The target is a type II toxin-antitoxin system RelE/ParE family toxin from Alphaproteobacteria.

Target sequence: MPHRVIYQPKAEDDLQKIITYIIERSGSAETAYQYVDRIKVFCDSFVTFPRRGTKRDDLRPGLRITNFERRVTIAFTVVNEIIFIARIFYAGRDVDRYFYEPLNDSEHDG

Starting nanobody, numbered sequentially along the chain: EVQLVESGGGVVQPGGSLRLSCVASRIDVSRRIMAWYRQTPGNQRDWLATILTNGRTLYADSVKGRFTVSRDNAKNTVYLQMNSLRPEDTALYYCRDGFGLYWGQGTLVTVSS

Predicted starting complex, target first:
Amino acid sequence: MPHRVIYQPKAEDDLQKIITYIIERSGSAETAYQYVDRIKVFCDSFVTFPRRGTKRDDLRPGLRITNFERRVTIAFTVVNEIIFIARIFYAGRDVDRYFYEPLNDSEHDG
Amino acid sequence: EVQLVESGGGVVQPGGSLRLSCVASRIDVSRRIMAWYRQTPGNQRDWLATILTNGRTLYADSVKGRFTVSRDNAKNTVYLQMNSLRPEDTALYYCRDGFGLYWGQGTLVTVSS
């Protein structure tokens, strides 16, 4: 019914980069898929706890940021009982830089 | 909605070959990491093969040298060519997108005399 998790296109691209990175570092596709599956389970939990994480309205109205296992930062919004995963940052990438540095159509198109 | 539909399963003798197909809709397989898994009753799904967006392929040791993953971008389809099939390859075969958001319903492969 109303509670769903939807991955936005940029978040899907982020996940593909994470899979590729882990495969290259570990030599194991299975390890990469298991890790991403755990990220997915974590994101699914936002349905139960949609107000988790830190509000970052300064970056984008309605945006929330939370961490998975300290190395993954998940940026999401909640609209009409739907969780929209906006970005998934891996390996200590600077969240602020990502939202500011790529100021382009996606940021303004809103 | 995104759909992945597997086909090409059937009954084959040991040493035989089959080619499985996974037709995708509403996702572009040329821009996605795609993978094949198989499952026997009472067990978790086992990873078999992956094709990366740049075309690089990876295989589980159990199928390396016997199975080949490929894709046809014009048909939005991913293939698994299975050669030198063994009775232990009997399973339900699934295709998935790289992060498991979308799975097919599976196609049954039976390898028996």

All structures and changes in binding described here are computational predictions, unconfirmed by experiment.

## Trial 1: A35F/L58K

In the starting binder, A35 in CDR1 lay against target Y33, and L58 in CDR2 against target I23. The double mutant scored below the parent and could not be placed reliably on the target. Phenylalanine may have crowded the tyrosine, or lysine may have suited the hydrophobic contact poorly, but the two effects could not be separated.

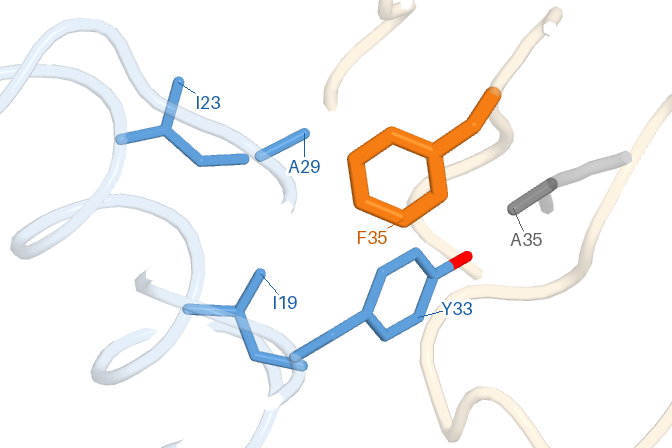
A35F near target I19, I23, A29 and Y33, with the old side chain in gray, the new one in orange and target residues in blue. Throughout, dashed lines are the polar contacts of just the one model drawn; the text follows the consensus of the predictions, so the two can differ.

## Trial 2: Y102N

Binder Y102, in CDR3, only grazed target E12. Replacing it with asparagine was predicted to be neutral. N102 made no consistent contact, while binder W47 reached target E30 and binder T50 lost its hydrogen bond to target Y33. The tyrosine apparently contributed little in this parent, which was kept.

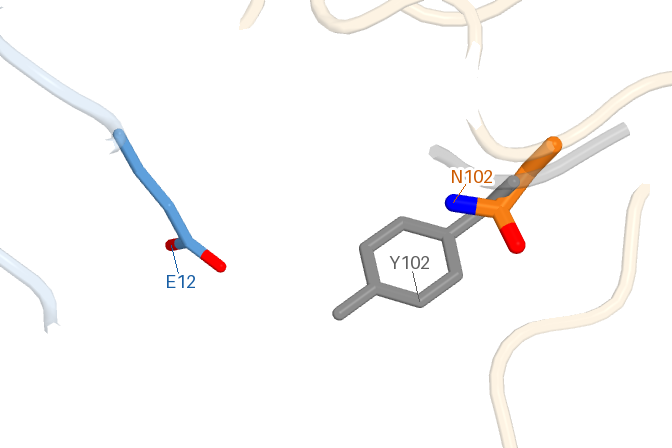
Y102N beside target E12.

## Trial 3: R32P

Binder R32, in CDR1, formed a salt bridge with target E12. With proline there, predicted affinity fell sharply, and no dependable model of the complex emerged. Besides removing the charge, proline restricts the backbone. That probably mattered, because the flanking binder residues R31 and I33 both made backbone hydrogen bonds to target Q16.

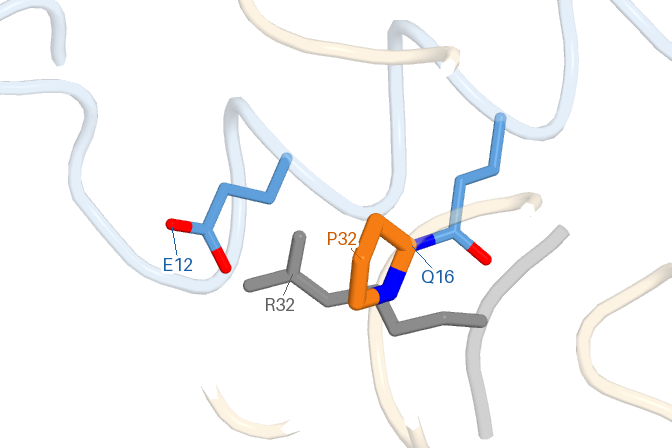
R32P with target E12 and Q16.

## Trial 4: F99H

In CDR3, binder F99 rested on a helical patch of target E12, L15, Q16 and I19. The histidine variant ranked higher and became the parent.

H99 retained only the E12 contact, and the interface shifted around it. Binder W47, T50 and L101 picked up target E30, A29 and L15, respectively. The binder's R32 salt bridge was lost, as were its I33 contact with target I19 and its W47 contact with target Y33. Perhaps phenylalanine was too bulky to let the binder settle, although the contacts offered no clear explanation.

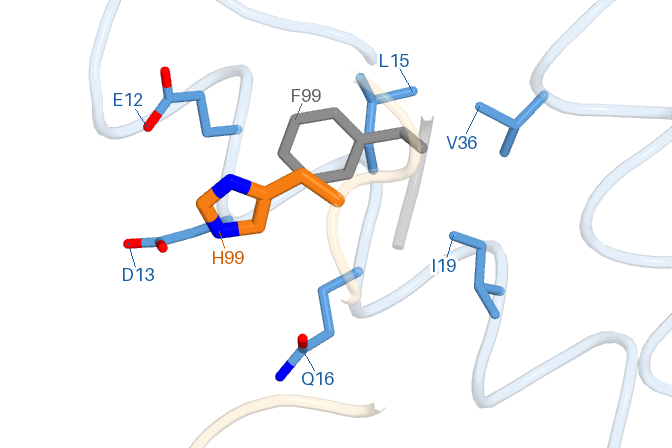
F99H among target E12, D13, L15, Q16, I19 and V36.

## Trial 5: L58F

Binder L58 now sat at the edge of contact with target I23 and A29. The phenylalanine variant scored level with the parent and was not adopted. F58 leaned on target I23, and binder I33 regained target I19. There seemed to be room for a ring here, but no reward for it.

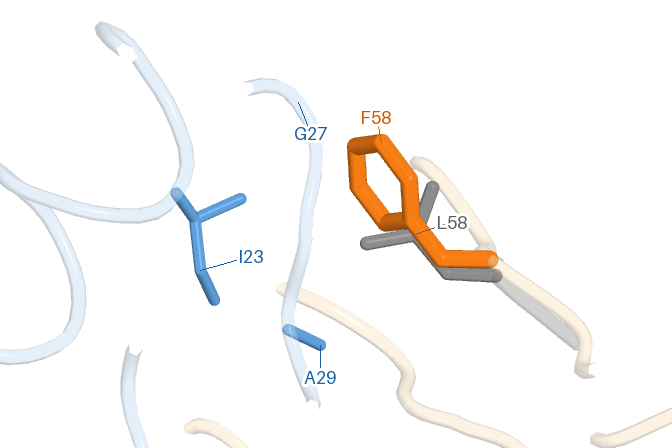
L58F near target I23, G27 and A29.

## Trial 6: L101F

Binder L101, in CDR3, nestled among target Y7, E12, L15 and K40. The mutation was predicted to be deleterious. F101 kept those partners except E12, binder G100 gained a backbone hydrogen bond to target K40, and binder I33 touched target I19. Despite these additions, the rigid ring probably fitted the site less well than leucine.

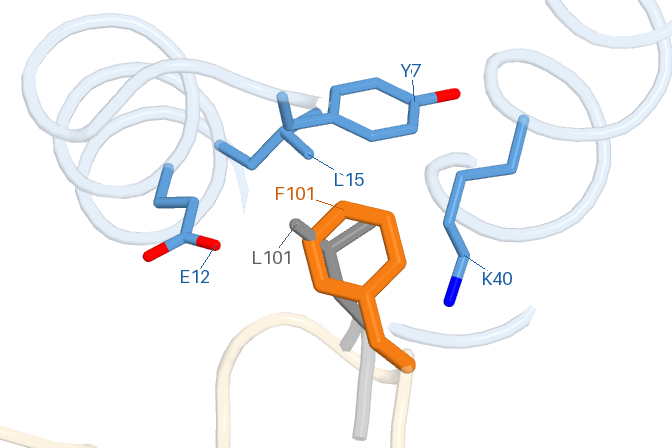
L101F among target Y7, E12, L15 and K40.

## Trial 7: R32Y/L101F

In the parent, R32 only brushed target Q16, while L101 contacted target Y7, E12, L15 and K40. This pair ranked far lower, and its binding mode was uncertain. L101F had already been unfavorable alone and likely contributed. The larger drop implicated Y32 in this combination, without showing how it would behave beside other residues.

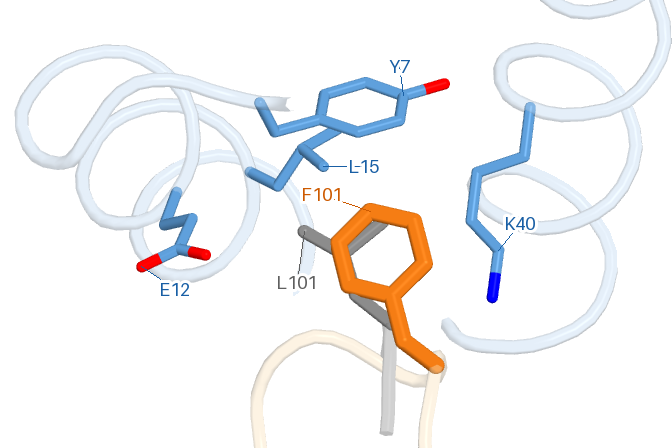
L101F, one mutation of the pair, with target Y7, E12, L15 and K40.

## Trial 8: R96S

Binder R96, in CDR3, lay along target Y33 and formed a salt bridge with target D37. Predicted affinity fell with serine. S96 had no lasting contact, and binder A35 also lost target Y33. Some starting contacts returned, including the binder's R32 salt bridge to target E12, but did not compensate. Serine was presumably too short to replace arginine's reach.

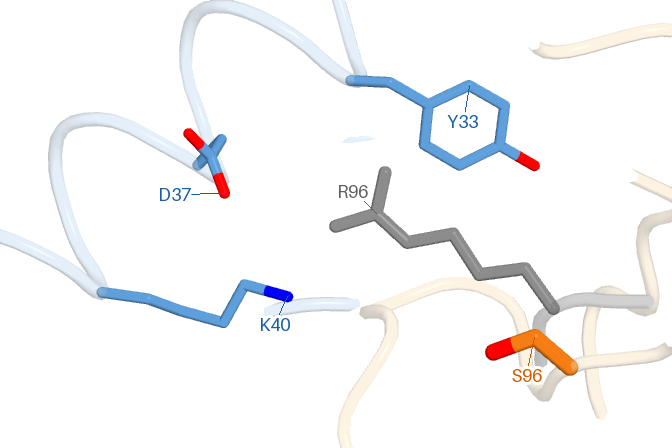
R96S near target Y33, D37 and K40.

## Trial 9: I33G

Binder I33, in CDR1, touched target Q16 and T20 and hydrogen-bonded to Q16 through its backbone. The glycine variant scored far below the parent. G33 disengaged, and binder R31 lost its own backbone bond to Q16. New polar contacts from binder R32 and H99 did not rescue it. The isoleucine probably both covered the helix and held CDR1 in shape for hydrogen bonding.

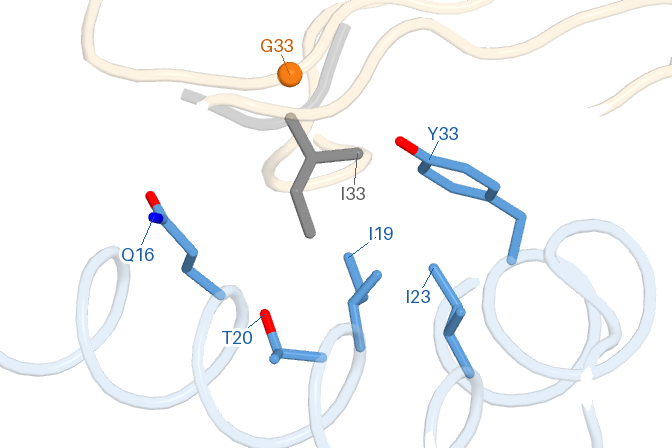
I33G facing target Q16, I19, T20, I23 and Y33.

## Trial 10: R32Y/H99T

Binder R32 was making only slight contact with target Q16, and binder H99 lay against target E12. Together, the mutations were predicted to be strongly beneficial, and both were carried forward.

Y32 hydrogen-bonded to target E12 and rested against Q16. T99 contacted target L15 and made a backbone hydrogen bond to target K40. Binder I33 recovered target I19, and binder W47 and T50 re-engaged target Y33, although the binder's R96 salt bridge to target D37 disappeared. A compact residue at 99 may have let both loops seat better, but this trial could not apportion the credit.

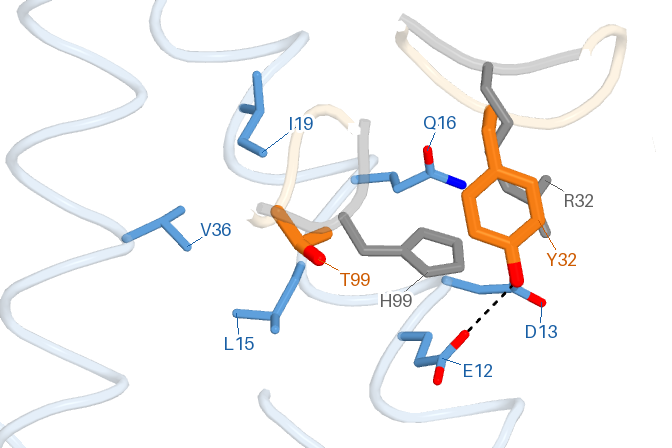
R32Y/H99T with target E12, D13, L15, Q16, I19 and V36.

## Trial 11: R96Q/G98A

In the new parent, R96 lay against target Y33, and CDR3 residue G98 skimmed target I19 and Y33. Predicted affinity dropped steeply. Q96 made no persistent contact, while A98 met target Y33 and binder A35 lost it. Binder T99 added contacts with target Q16 and I19. Losing arginine's reach, crowding the tyrosine with a methyl group, or both could have been responsible.

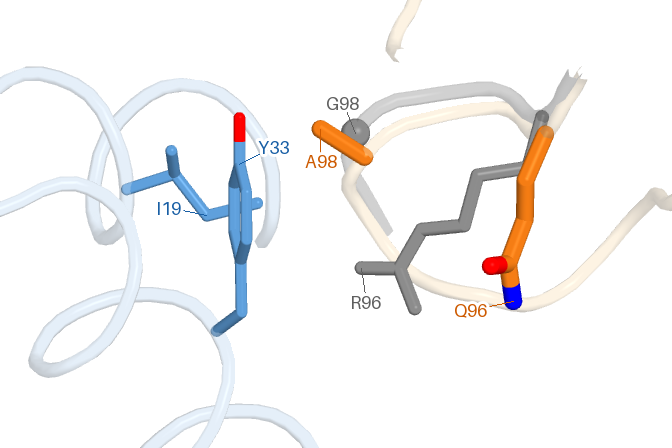
R96Q/G98A near target I19 and Y33.

## Trial 12: L58F

This mutation was tried again, now with binder L58 resting on target I23. It was predicted to be harmless but no help, so leucine stayed. F58 made the same contact, and nothing else changed. Results in both parents suggested that either hydrophobic side chain could serve here.

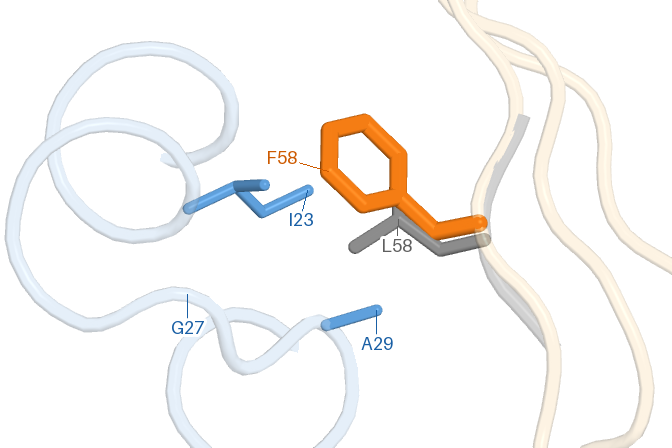
L58F beside target I23, G27 and A29.

## Trial 13: T99K

Binder T99 touched target L15, with its backbone bonded to target K40. Lysine was predicted to be very harmful. K99 formed a salt bridge with target E12 but gave up both of threonine's contacts. Binder Y32 switched from target E12 to D13, and binder I33 moved from target I19 to T20. The long, charged side chain seemed to pull the interface out of register, at a cost the salt bridge could not repay.

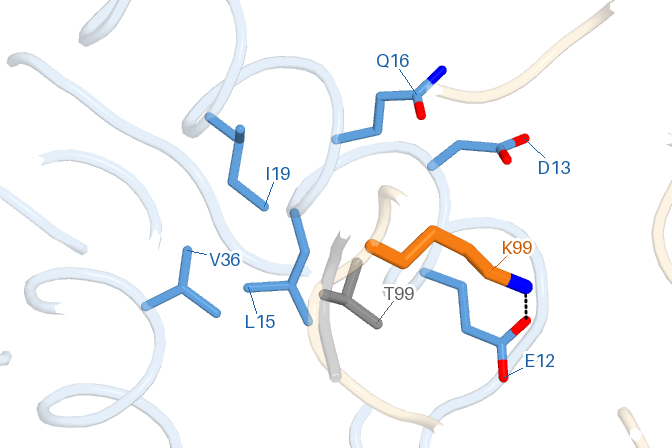
T99K among target E12, D13, L15, Q16, I19 and V36.

## Trial 14: I33L/T50S

Binder I33 contacted target Q16 and I19, with a backbone bond to Q16, while T50 in CDR2 hydrogen-bonded to target Y33. The variant ranked much lower. L33 kept only I19, and S50 made just glancing contact with target A29 and Y33. Binder W47 and L58 lost target Y33 and I23, respectively, though new polar contacts formed elsewhere. Both mutations removed branching next to the backbone, which may have loosened the fit, but neither was tested alone.

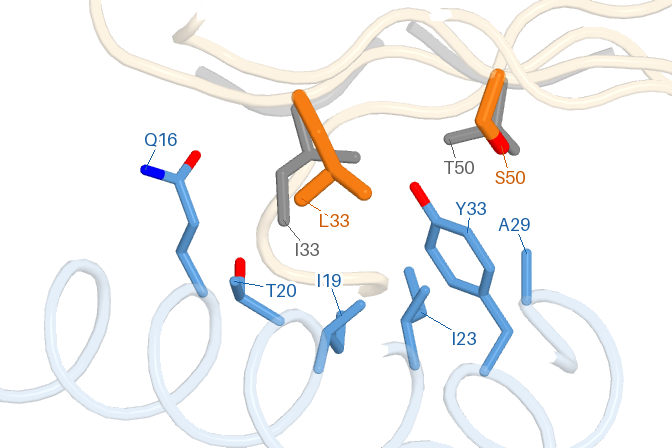
I33L/T50S with target Q16, I19, T20, I23, A29 and Y33.

## Trial 15: G98Q

Binder G98 lay just within reach of target I19 and Y33. With glutamine, the design scored well below the parent, and the modelled complex was unreliable. There may have been too little room for a side chain, or the loop may have needed a backbone conformation that favors glycine.

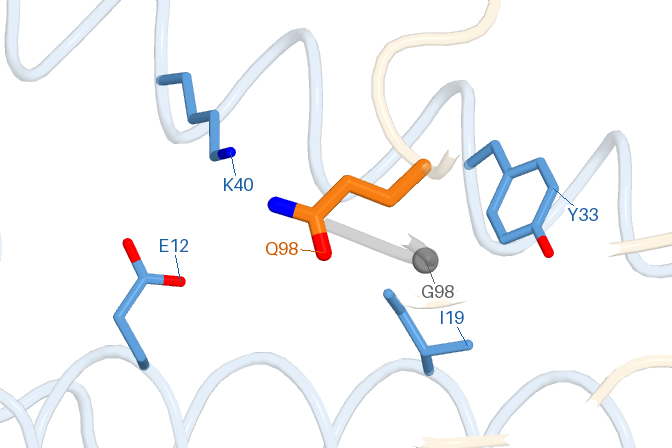
G98Q near target E12, I19, Y33 and K40.

## Trial 16: A35G/R96L

Binder A35 and R96 both touched target Y33. Changing them together was predicted to be severely deleterious, and the binder had no well-defined placement. Glycine removed a methyl group, and leucine was shorter than arginine and uncharged. Either could have weakened the enclosure around the tyrosine.

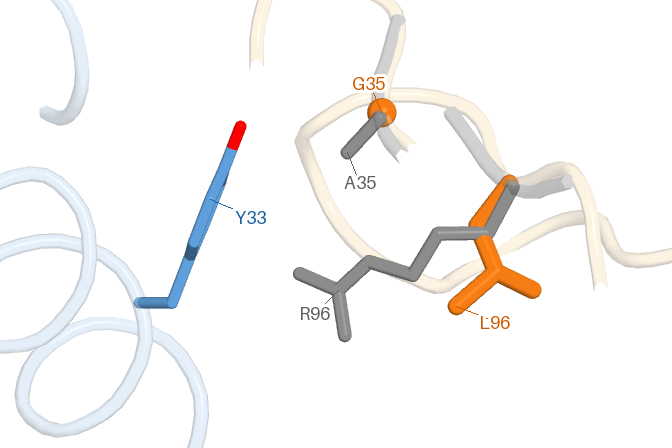
A35G/R96L around target Y33.

## Trial 17: Y32R/T99I

Binder Y32 engaged target E12 and Q16, while binder T99 engaged target L15 and K40. Predicted affinity was essentially unchanged, and the parent was retained. R32 formed a salt bridge with target E12. I99 kept the backbone bond to K40 and covered target E12, L15, Q16 and I19, while binder Y102 lost its contact with E12.

This variant differed from the earlier H99 parent only at position 99, yet matched a design that ranked far above that parent. Tyrosine at 32 therefore seemed dispensable given a suitable residue at 99. Threonine and isoleucine both branch at the beta carbon, which may have set the loop up to meet target K40.

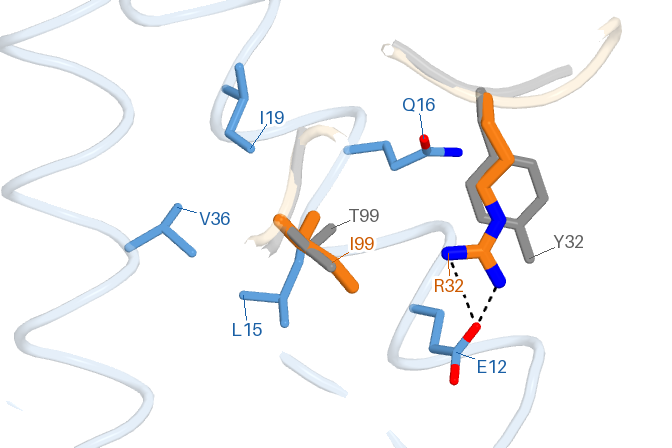
Y32R/T99I with target E12, L15, Q16, I19 and V36.

## Trial 18: G98S

Binder G98, with its faint contacts to target I19 and Y33, was changed to serine. The variant ranked far lower. S98 touched and hydrogen-bonded to target Q16. Binder R96 regained its salt bridge to target D37 but also came close to the like-charged target K40. Since every variant with a side chain at 98 had fared badly, tight space or backbone geometry probably favored glycine.

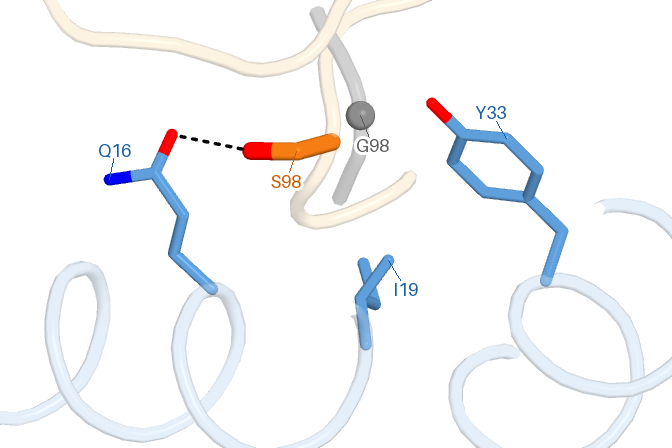
G98S near target Q16, I19 and Y33.

## What the predictions favor

The best design came from trial 10 and carried R32Y/F99T relative to the start. It scored far above the starting nanobody, with a confidently predicted interface.

Final sequence: EVQLVESGGGVVQPGGSLRLSCVASRIDVSRYIMAWYRQTPGNQRDWLATILTNGRTLYADSVKGRFTVSRDNAKNTVYLQMNSLRPEDTALYYCRDGTGLYWGQGTLVTVSS

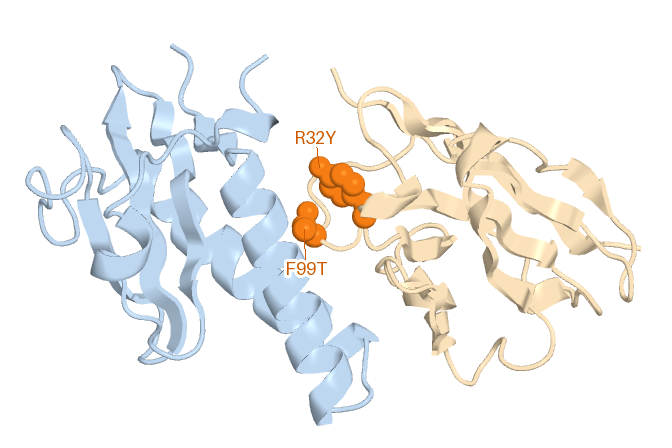
The final complex, with the target in pale blue, the binder in pale orange and side chains that differ from the start as orange spheres.

Against the target helix running through E12, L15, Q16 and I19, the predictions favor a beta-branched residue at binder position 99, either threonine or isoleucine, with its backbone bonded to target K40. They also favor keeping binder I33 and the CDR1 backbone bonds to target Q16. Binder position 32 can meet target E12 with tyrosine (alongside T99) or arginine (alongside I99).

Target Y33 is the other focus, surrounded by binder A35, T50, R96 and framework W47. Arginine is preferred to serine at 96, while the support for A35 and T50 comes only from paired mutations. At the edges, binder position 101 prefers leucine to phenylalanine near target Y7, and position 58 accepts either against target I23.

In the binder, the predictions argue against proline at 32, glycine at 33, lysine or an aromatic ring at 99, and adding a side chain at 98. An extra salt bridge or hydrogen bond is not expected to help if it disturbs the fit around target Q16 and Y33.